# Side-chain swaps in a minibinder against UPF0291 protein JNUCC31_15735

A phenylalanine projects from a helix of UPF0291 protein JNUCC31_15735, a target from the Terrabacteria group, into a cluster of side chains on a 91-residue minibinder. Nearby, the binder's first strand pairs with a target strand, and its helix lies across a largely nonpolar surface. All structures and binding effects described here come from computation, not experiment.

Target sequence: MIPTLTRINELSRKAKAAGLTEMEKAEQIRLRQEYLQTFRGSINDILLNVTIYDPNGDDVTPDRLKEEQAKAEQ

Starting binder: QKEKEKVYLEPGPNSLRMRAGQFEFIFELDGDIIYLYIKDEDPEDEDYIEAAVSYDKKTGKIKFIKDIDGSIDEKQVELLLSIFINWLKRQ

Here is the predicted structure of the unmutated complex.
């Protein structure tokens, strides 16, 4: 679990139920920006660091993905 | 040097699922449209979908159905779609 996501969800629920203070709105904006940076970084890290196998155990990692992985290792 | 994470595809009738890192990636084929869903862990919403994208195989057009403030970009989508497209070609 990403800790920032937990707080984002808390603020979203409060916004729907009671509304947010100006301080909480500013916090929400900041935390969402932090989460997006983390999310995109995590997806990129995953894509650059996986080998994909089919149910028979054959490597089916696309050539496009292997090319991106090779670029990142330089 | 970090060894690459081994990811095993889990096929369904018109779908493909894979788990990598903290995410689950779900591909579904419906006619000429491929749907991609990305789920993230959320202890308060087990069915949380972080991003949802459609891809029209006829036109090559990507549409973002749900995207929390641009959380995923088109290059990442294309790389993910290549996994499912190559799987479909092998069937």

Each variant is built on the best design so far and compared with it. Swaps are carried forward only where stated, and residues belong to the binder unless assigned to the target.

## p.Leu9Trp, p.Ala20Asp, p.Leu79Lys and p.Asn86Tyr

Leu9 rests on target Ile52, and Leu79 on target Leu47, Arg64, Leu65 and Glu68. Ala20 and Asn86 only graze the target. The variant is predicted to bind far worse. No reliable pose emerges, so the cause is uncertain, though new charges beside nonpolar surfaces and a bulky tryptophan are plausible liabilities.

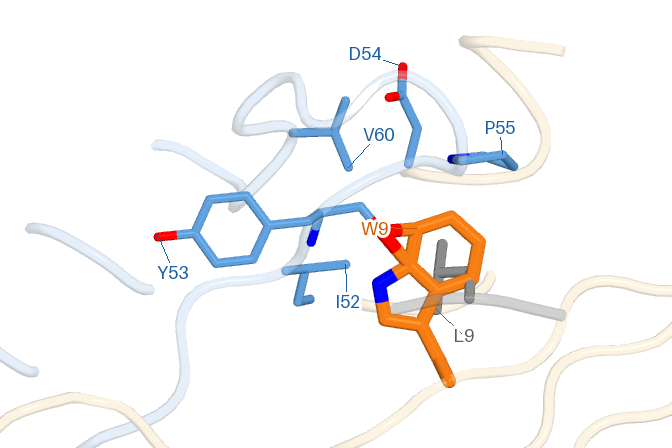
The p.Leu9Trp swap, with the old side chain gray, the new one orange, and target residues including Ile52 and Tyr53 blue. Each close-up shows one of several predicted models, with close polar atoms joined by dashes; a bond that most other predictions lack is treated as absent in the text.

## p.Pro11Ser, p.Gly70Asp and p.Ser82Met

Pro11 and Ser82 touch target Pro55 and Pro62, respectively, while the Gly70 backbone hydrogen-bonds to target Arg40. Predicted binding is worse. Met82 also reaches target Arg64, but Ser11 scarcely meets target Pro55 and Trp87 leaves it, suggesting a cost to uncovering that proline.

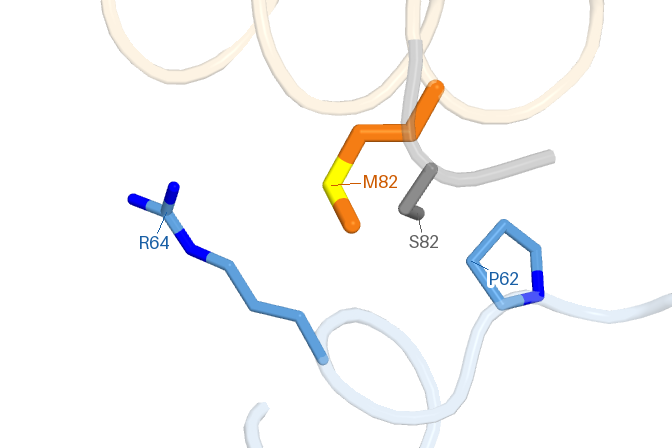
The p.Ser82Met swap beside target Pro62 and Arg64.

## p.Gly70Asp and p.Glu78Trp

Gly70 bonds to target Arg40, and Glu78 forms a salt bridge with target Arg64. This variant is predicted to bind about as well. Asp70 keeps the backbone bond and Trp78 finds no lasting contact, so the bridge appears dispensable.

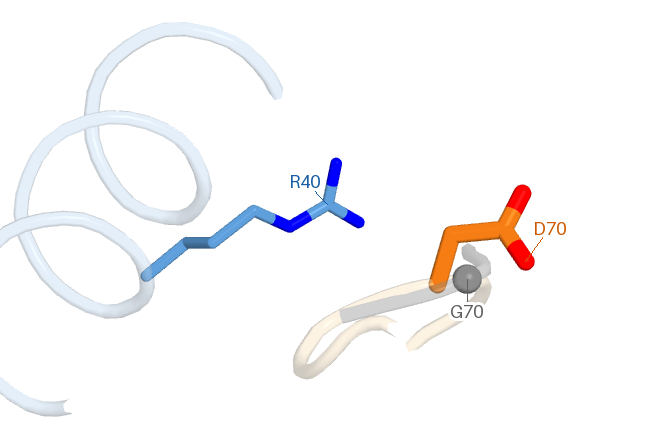
The p.Gly70Asp swap beside target Arg40.

## p.Asp67Asn and p.Ser71Ala

Asp67 has no stable target partner, whereas Ser71 lies against target Phe39. Predicted binding hardly changes. Asn67 stays unengaged and Ala71 still meets the ring, a contact that apparently needs no hydroxyl.

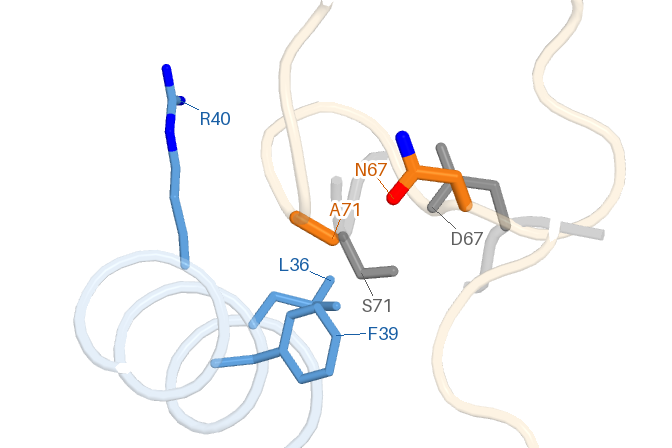
The p.Ser71Ala and p.Asp67Asn swaps with target Leu36, Phe39 and Arg40.

## p.Lys4Gln and p.Phe23Tyr

Lys4 touches target Asn49, Val50 and Gln69 and pairs with target Glu73. Phe23 nestles among target Phe39, Ser42, Ile43 and Ile46. The swaps leave predicted binding about level. Tyr23 preserves the aromatic packing, while Gln4 retains only target Asn49, implying that lysine's other contacts add little.

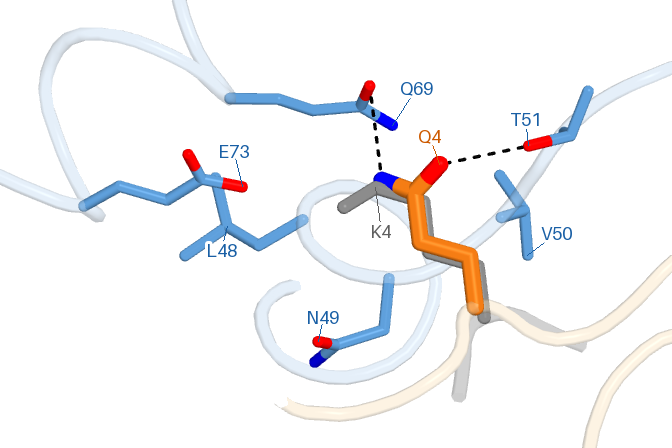
The p.Lys4Gln swap near target Asn49, Val50, Gln69 and Glu73.

## p.Lys4Ile, p.Gly70Gln and p.Glu78Tyr

Lys4 and Glu78 form salt bridges with target Glu73 and Arg64, and Gly70 bonds to target Arg40. The variant is predicted to bind similarly. Ile4 touches target Asn49 and Val50, but both bridges and the backbone bond disappear, perhaps cheaply because water can replace such polar partners.

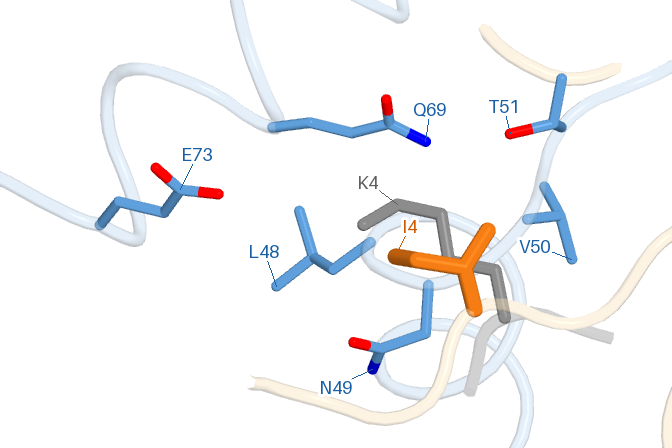
The p.Lys4Ile swap near target Asn49, Val50 and Glu73.

## p.Glu5Ile, p.Gly21Arg, p.Gly70Glu and p.Ile72Leu

Glu5 makes backbone bonds to target Asn49 and Thr51, and Gly70 to target Arg40. Gly21 skims target Ile46, and Ile72 skims target Phe39 and Arg40. The variant is predicted to bind better, and all four swaps are carried forward.

The backbone bonds persist. Ile5, Arg21 and neighbouring Ala20 now cover target Ile46, while Leu72 settles on target Phe39 and Ile43. Fuller burial of this nonpolar helix face probably helps, although no swap is isolated.

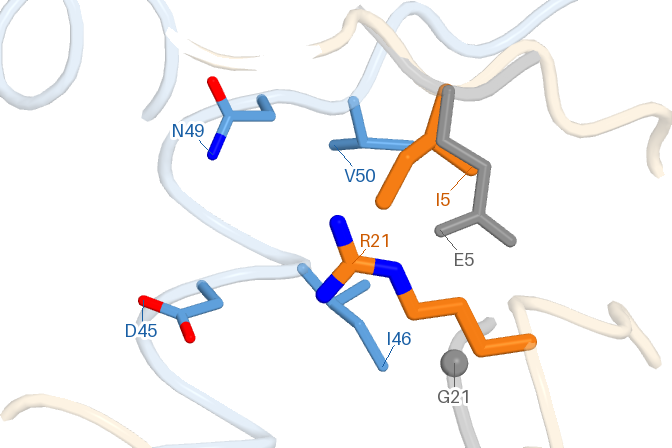
The p.Glu5Ile and p.Gly21Arg swaps with target Asp45, Ile46 and Asn49.

## p.Glu3Lys, p.Ile5Glu, p.Glu50Asn and p.Glu78Asp

Glu3 brushes target Asn49, Ile5 covers target Ile46, Glu50 contacts target Tyr35 and Phe39, and Glu78 pairs with target Arg64. Little changes in predicted binding. Lys3 is unengaged, Glu5 leaves target Ile46 and Asn50 leaves target Tyr35, while Asp78 keeps the bridge. Strand pairing survives at position 5 and may matter more than the side chain.

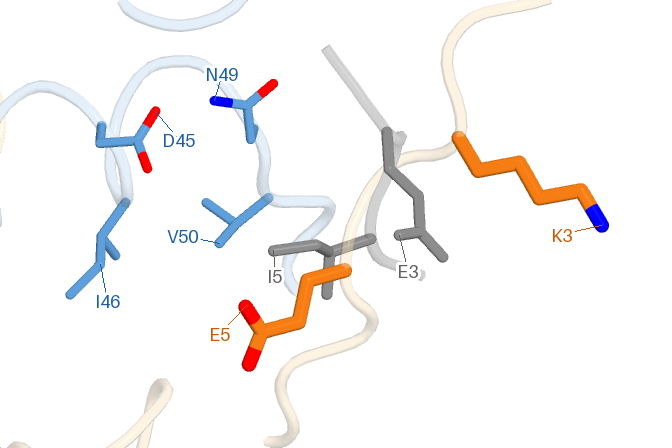
The p.Ile5Glu and p.Glu3Lys swaps with target Ile46, Asn49 and Val50.

## p.Leu9Lys and p.Ala20Gly

Leu9 lies on target Ile52 and bonds to the backbone of target Tyr53, while Ala20 touches target Ile46. This pair is predicted to bind worse. Neither replacement holds a contact, and the strand pairing slips, with Glu3 now bonding to target Asn49 and Thr51. Leu9 may be a hydrophobic anchor that keeps the strands in register.

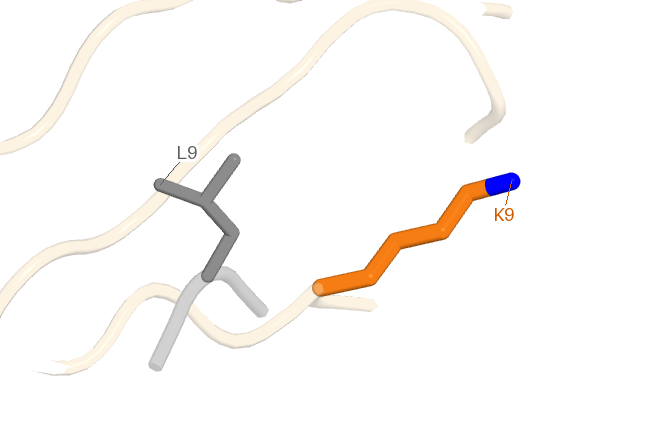
The p.Leu9Lys swap, with the old binder laid onto the new pose and no target residue close enough to draw.

## p.Gln1Tyr and p.Leu79Tyr

Gln1 grazes target Glu73, and Leu79 sits among target Leu47, Arg64, Leu65 and Glu68. Binding is predicted to worsen. Tyr1 is unengaged. Tyr79 keeps leucine's neighbours and hydrogen-bonds to target Glu68, but Lys75 loses its bridge to that residue and Ile38 leaves target Ile43. The larger, more polar ring may fit this site poorly.

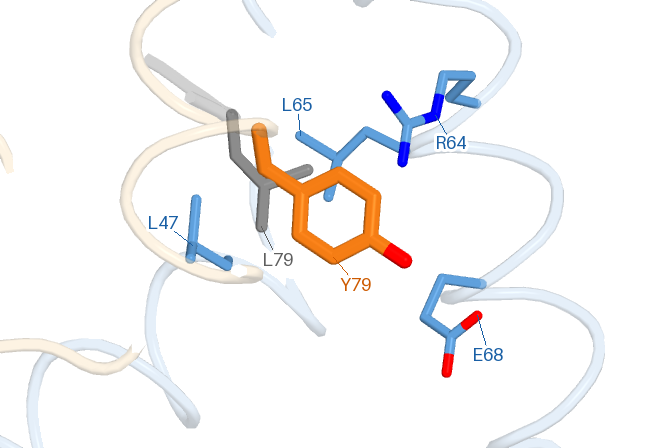
The p.Leu79Tyr swap among target Leu47, Arg64, Leu65 and Glu68.

## p.Ile5Glu and p.Ser71Ala

Ile5 rests on target Ile46 and Asn49, while Ser71 touches target Phe39 and bonds to target Arg40. The variant is predicted to bind comparably. Both positions lose their packing but keep their backbone bonds, suggesting that Ile5 is not essential to the earlier gain.

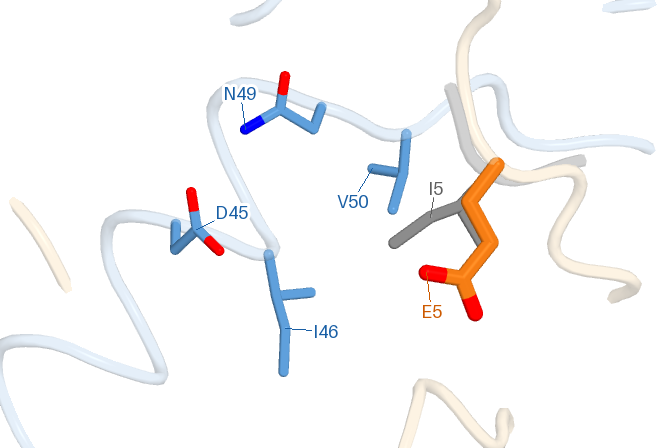
The p.Ile5Glu swap beside target Ile46 and Asn49.

## p.Val7Tyr and p.Asp69Gln

Val7 touches target Val50 and pairs with target Thr51 and Tyr53, while Asp69 just reaches target Leu36. The prediction is for worse binding. Tyr7 preserves valine's contacts, Gln69 is unengaged, and Ile5 leaves target Ile46. Crowding by the ring is possible, but the contacts offer no clear explanation.

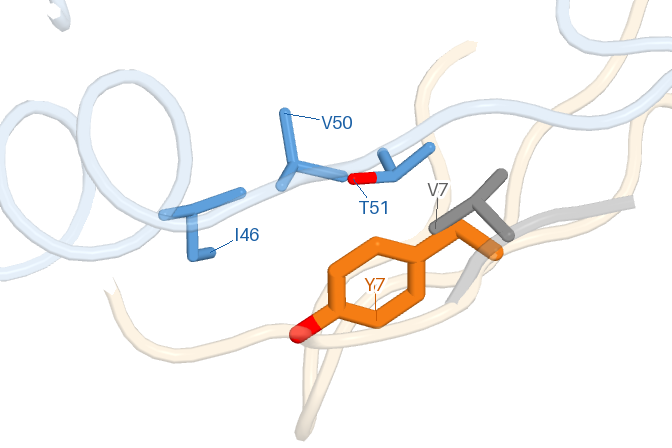
The p.Val7Tyr swap with target Ile46, Val50 and Thr51.

## p.Lys6Tyr, p.Glu50Lys and p.Ile83Lys

Lys6 touches target Tyr53, Glu50 meets target Tyr35 and Phe39, and Ile83 lies against target Ile52 and Pro62. This combination is predicted to bind far worse.

Tyr6 gains target Thr51, and Lys50 exchanges target Tyr35 for target Leu5. Lys83 abandons target Ile52 and pairs with target Asp63, while Leu79 loses target Leu47 and Gln76 its bond to target Asn44. A charge at a hydrophobic position plausibly unseats the binder helix, though the other swaps may contribute.

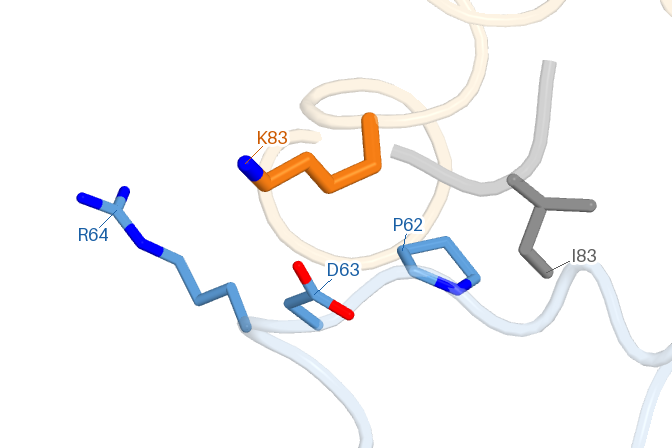
The p.Ile83Lys swap near target Pro62, Asp63 and Arg64, with the old binder superimposed on the new pose.

## p.Asp42Glu and p.Pro43Ile

Neither loop residue has a lasting target contact. The variant is predicted to bind better and becomes the best design so far. Glu42 and Ile43 reach target Leu5, and Ile43 also meets target Tyr35, to which Asp40 now hydrogen-bonds. The Glu42 and Glu44 backbones bond to target Asn9. Replacing a rigid proline with a hydrophobic side chain may let the loop extend the interface.

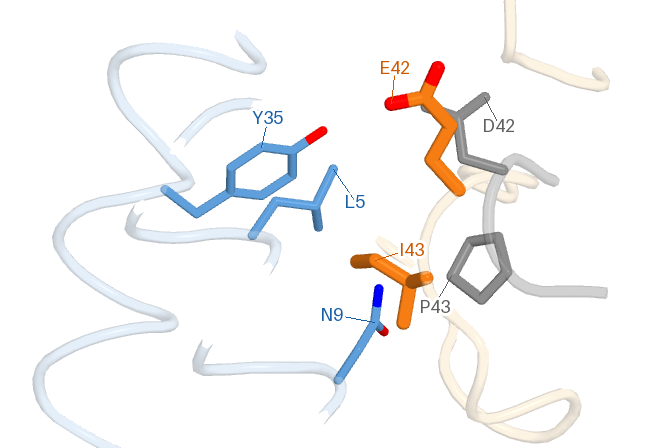
The p.Pro43Ile and p.Asp42Glu swaps near target Leu5, Asn9 and Tyr35, with the old binder superimposed on the new pose.

## p.Arg21Tyr, p.Gln76Pro and p.Leu80Pro

Arg21 pairs with target Asp45 and covers target Ile46. Gln76 and Leu80 touch target Leu47, and Gln76 bonds to the backbone of target Arg40. Predicted binding is far worse. The pose shifts, Tyr21 and Pro76 disengage, and Pro80 meets target Leu48. Proline cannot donate a backbone hydrogen bond, so two of them probably distort the binder helix.

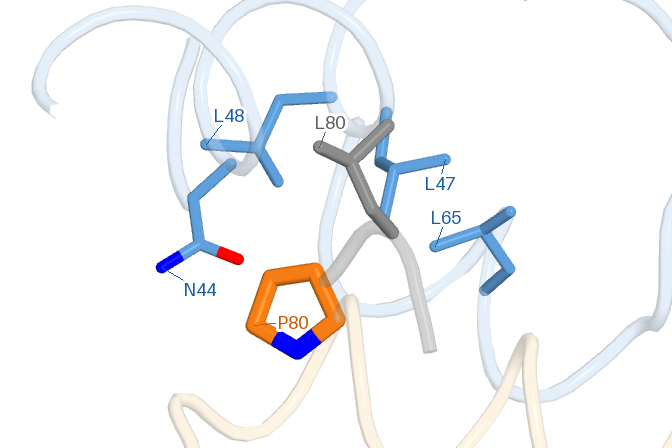
The p.Leu80Pro swap near target Leu47 and Leu48, with the old binder superimposed on the new pose.

## p.Ile5Glu, p.Gln22Asn, p.Glu42Asp and p.Glu70Gly

Ile5 touches target Ile46, Asn49 and Val50, and Gln22 grazes target Tyr35. Glu42 contacts target Leu5 and Asn9, and Glu70 bonds to target Arg40. The variant is predicted to bind about equally well. Asn22 is unengaged, and positions 5 and 42 lose packing, but the backbone bonds remain. The earlier gains may therefore rest more on Arg21, Leu72 and Ile43.

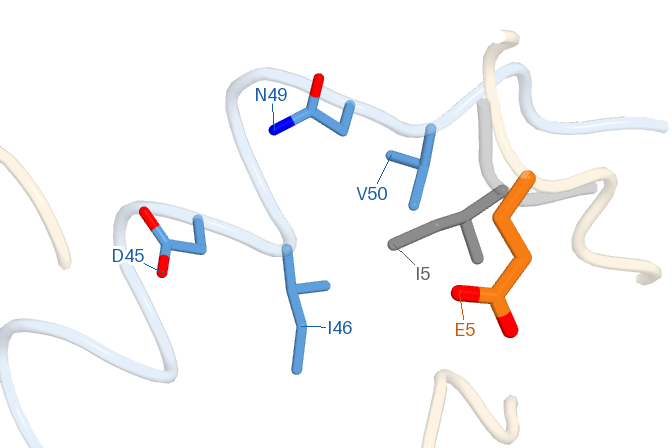
The p.Ile5Glu swap with target Ile46, Asn49 and Val50.

## p.Asn14Gly, p.Tyr48Asp and p.Ser71Ala

Asn14 lacks a target partner, Tyr48 leans on target Arg32, and Ser71 contacts target Phe39 and Arg40. Predicted binding stays much the same. Gly14 is unengaged and Ala71 keeps both contacts. Asp48 pairs with target Arg32 and bonds to target Ser12, while Ile49 gains packing and Glu50 loses it, changes that may cancel.

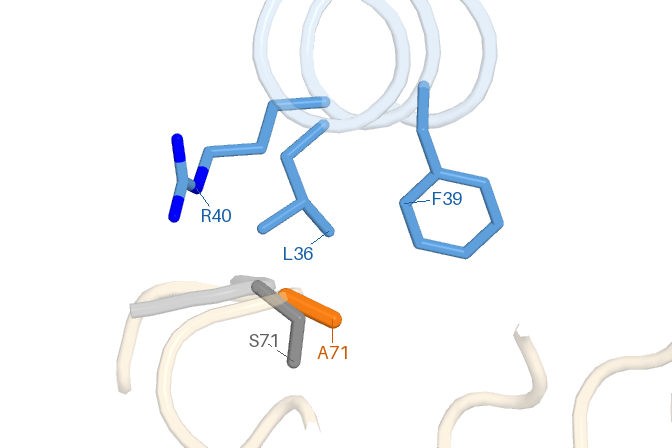
The p.Ser71Ala swap beside target Leu36, Phe39 and Arg40.

## p.Gln1Trp, p.Tyr8Asp, p.Phe25Met and p.Glu42Gln

Gln1 brushes target Asn49 and Glu73, Tyr8 lies on target Tyr53, Phe25 meets target Ile43, and Glu42 contacts target Leu5 and Asn9. This variant is predicted to bind worse. Trp1 is unengaged and Gln42 keeps its contacts, but Asp8 and Met25 hardly reach the target, making lost aromatic packing the likeliest cause.

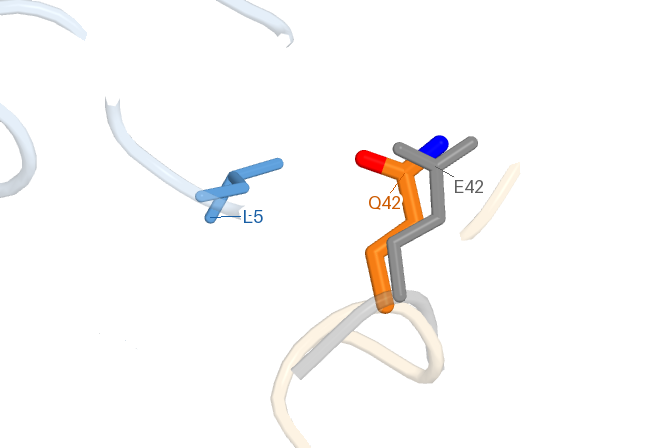
The p.Glu42Gln swap beside target Leu5.

## p.Ala51Val, p.Ile68Pro and p.Ser71Ala

Ala51 and Ser71 touch target Phe39, Ser71 also bonds to target Arg40, and Ile68 has no stable target partner. The variant is predicted to bind better, and its swaps are kept.

Ala71 preserves serine's contacts, neither Val51 nor Pro68 engages the target, and Asp69 gains a salt bridge with target Arg32. Earlier variants containing Ala71 show no gain, so Val51 or Pro68 may help indirectly by shaping the binder. The contacts alone do not settle this.

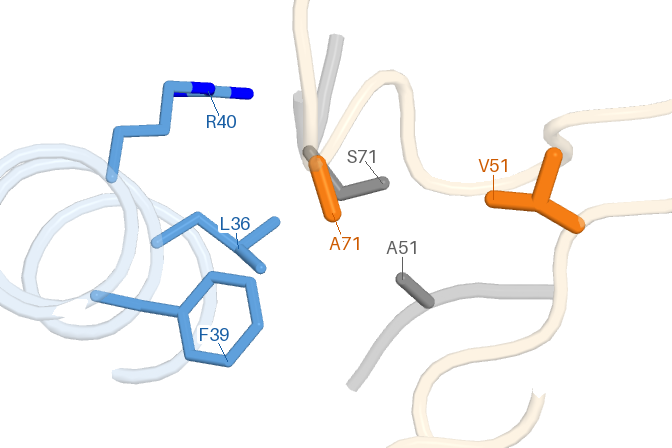
The p.Ser71Ala and p.Ala51Val swaps with target Leu36, Phe39 and Arg40.

## The resulting design and the target's preferences

The best design overall carries p.Glu5Ile, p.Gly21Arg, p.Asp42Glu, p.Pro43Ile, p.Ala51Val, p.Ile68Pro, p.Gly70Glu, p.Ser71Ala and p.Ile72Leu. It is predicted to bind far better than the starting binder, with a confidently modelled interface.

Final binder: QKEKIKVYLEPGPNSLRMRARQFEFIFELDGDIIYLYIKDEEIEDEDYIEVAVSYDKKTGKIKFIKDPDEALDEKQVELLLSIFINWLKRQ

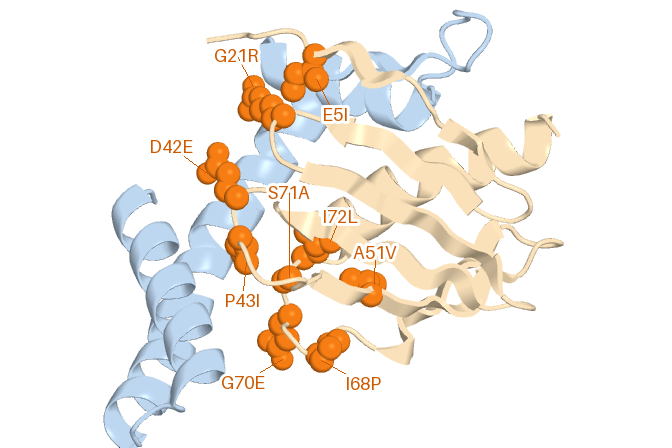
The final complex, with the target pale blue, the binder pale orange and side chains that differ from the start as orange spheres.

The predictions favor strand pairing supported by broad nonpolar contact, although every variant combines swaps, so individual roles remain inferences. Binder positions 5, 7 and 9 supply backbone bonds to target Asn49, Thr51 and Tyr53, with compact Val7, aromatic Tyr8 and aliphatic Leu9 preferred, and Pro11 nearby. On the binder helix, aliphatic Leu79, Leu80 and Ile83 suit the surface around target Leu47, Ile52 and Pro62.

Target Phe39, Ile43 and Ile46 are best covered by aromatic rings at binder positions 23 and 25, together with Leu72, Ala20 and the long side chain of Arg21. Hydrophobic Ile43 of the binder extends this coverage to target Leu5 and Tyr35. Acidic loop residues complement target Arg13, Lys16 and Arg32, while binder positions 4, 5, 70 and 78 tolerate varied side chains.

The predictions argue against lysine at positions 9, 79 or 83, large rings at 7, 9 or 79, loss of the rings at 8 and 25, and proline within the binder helix.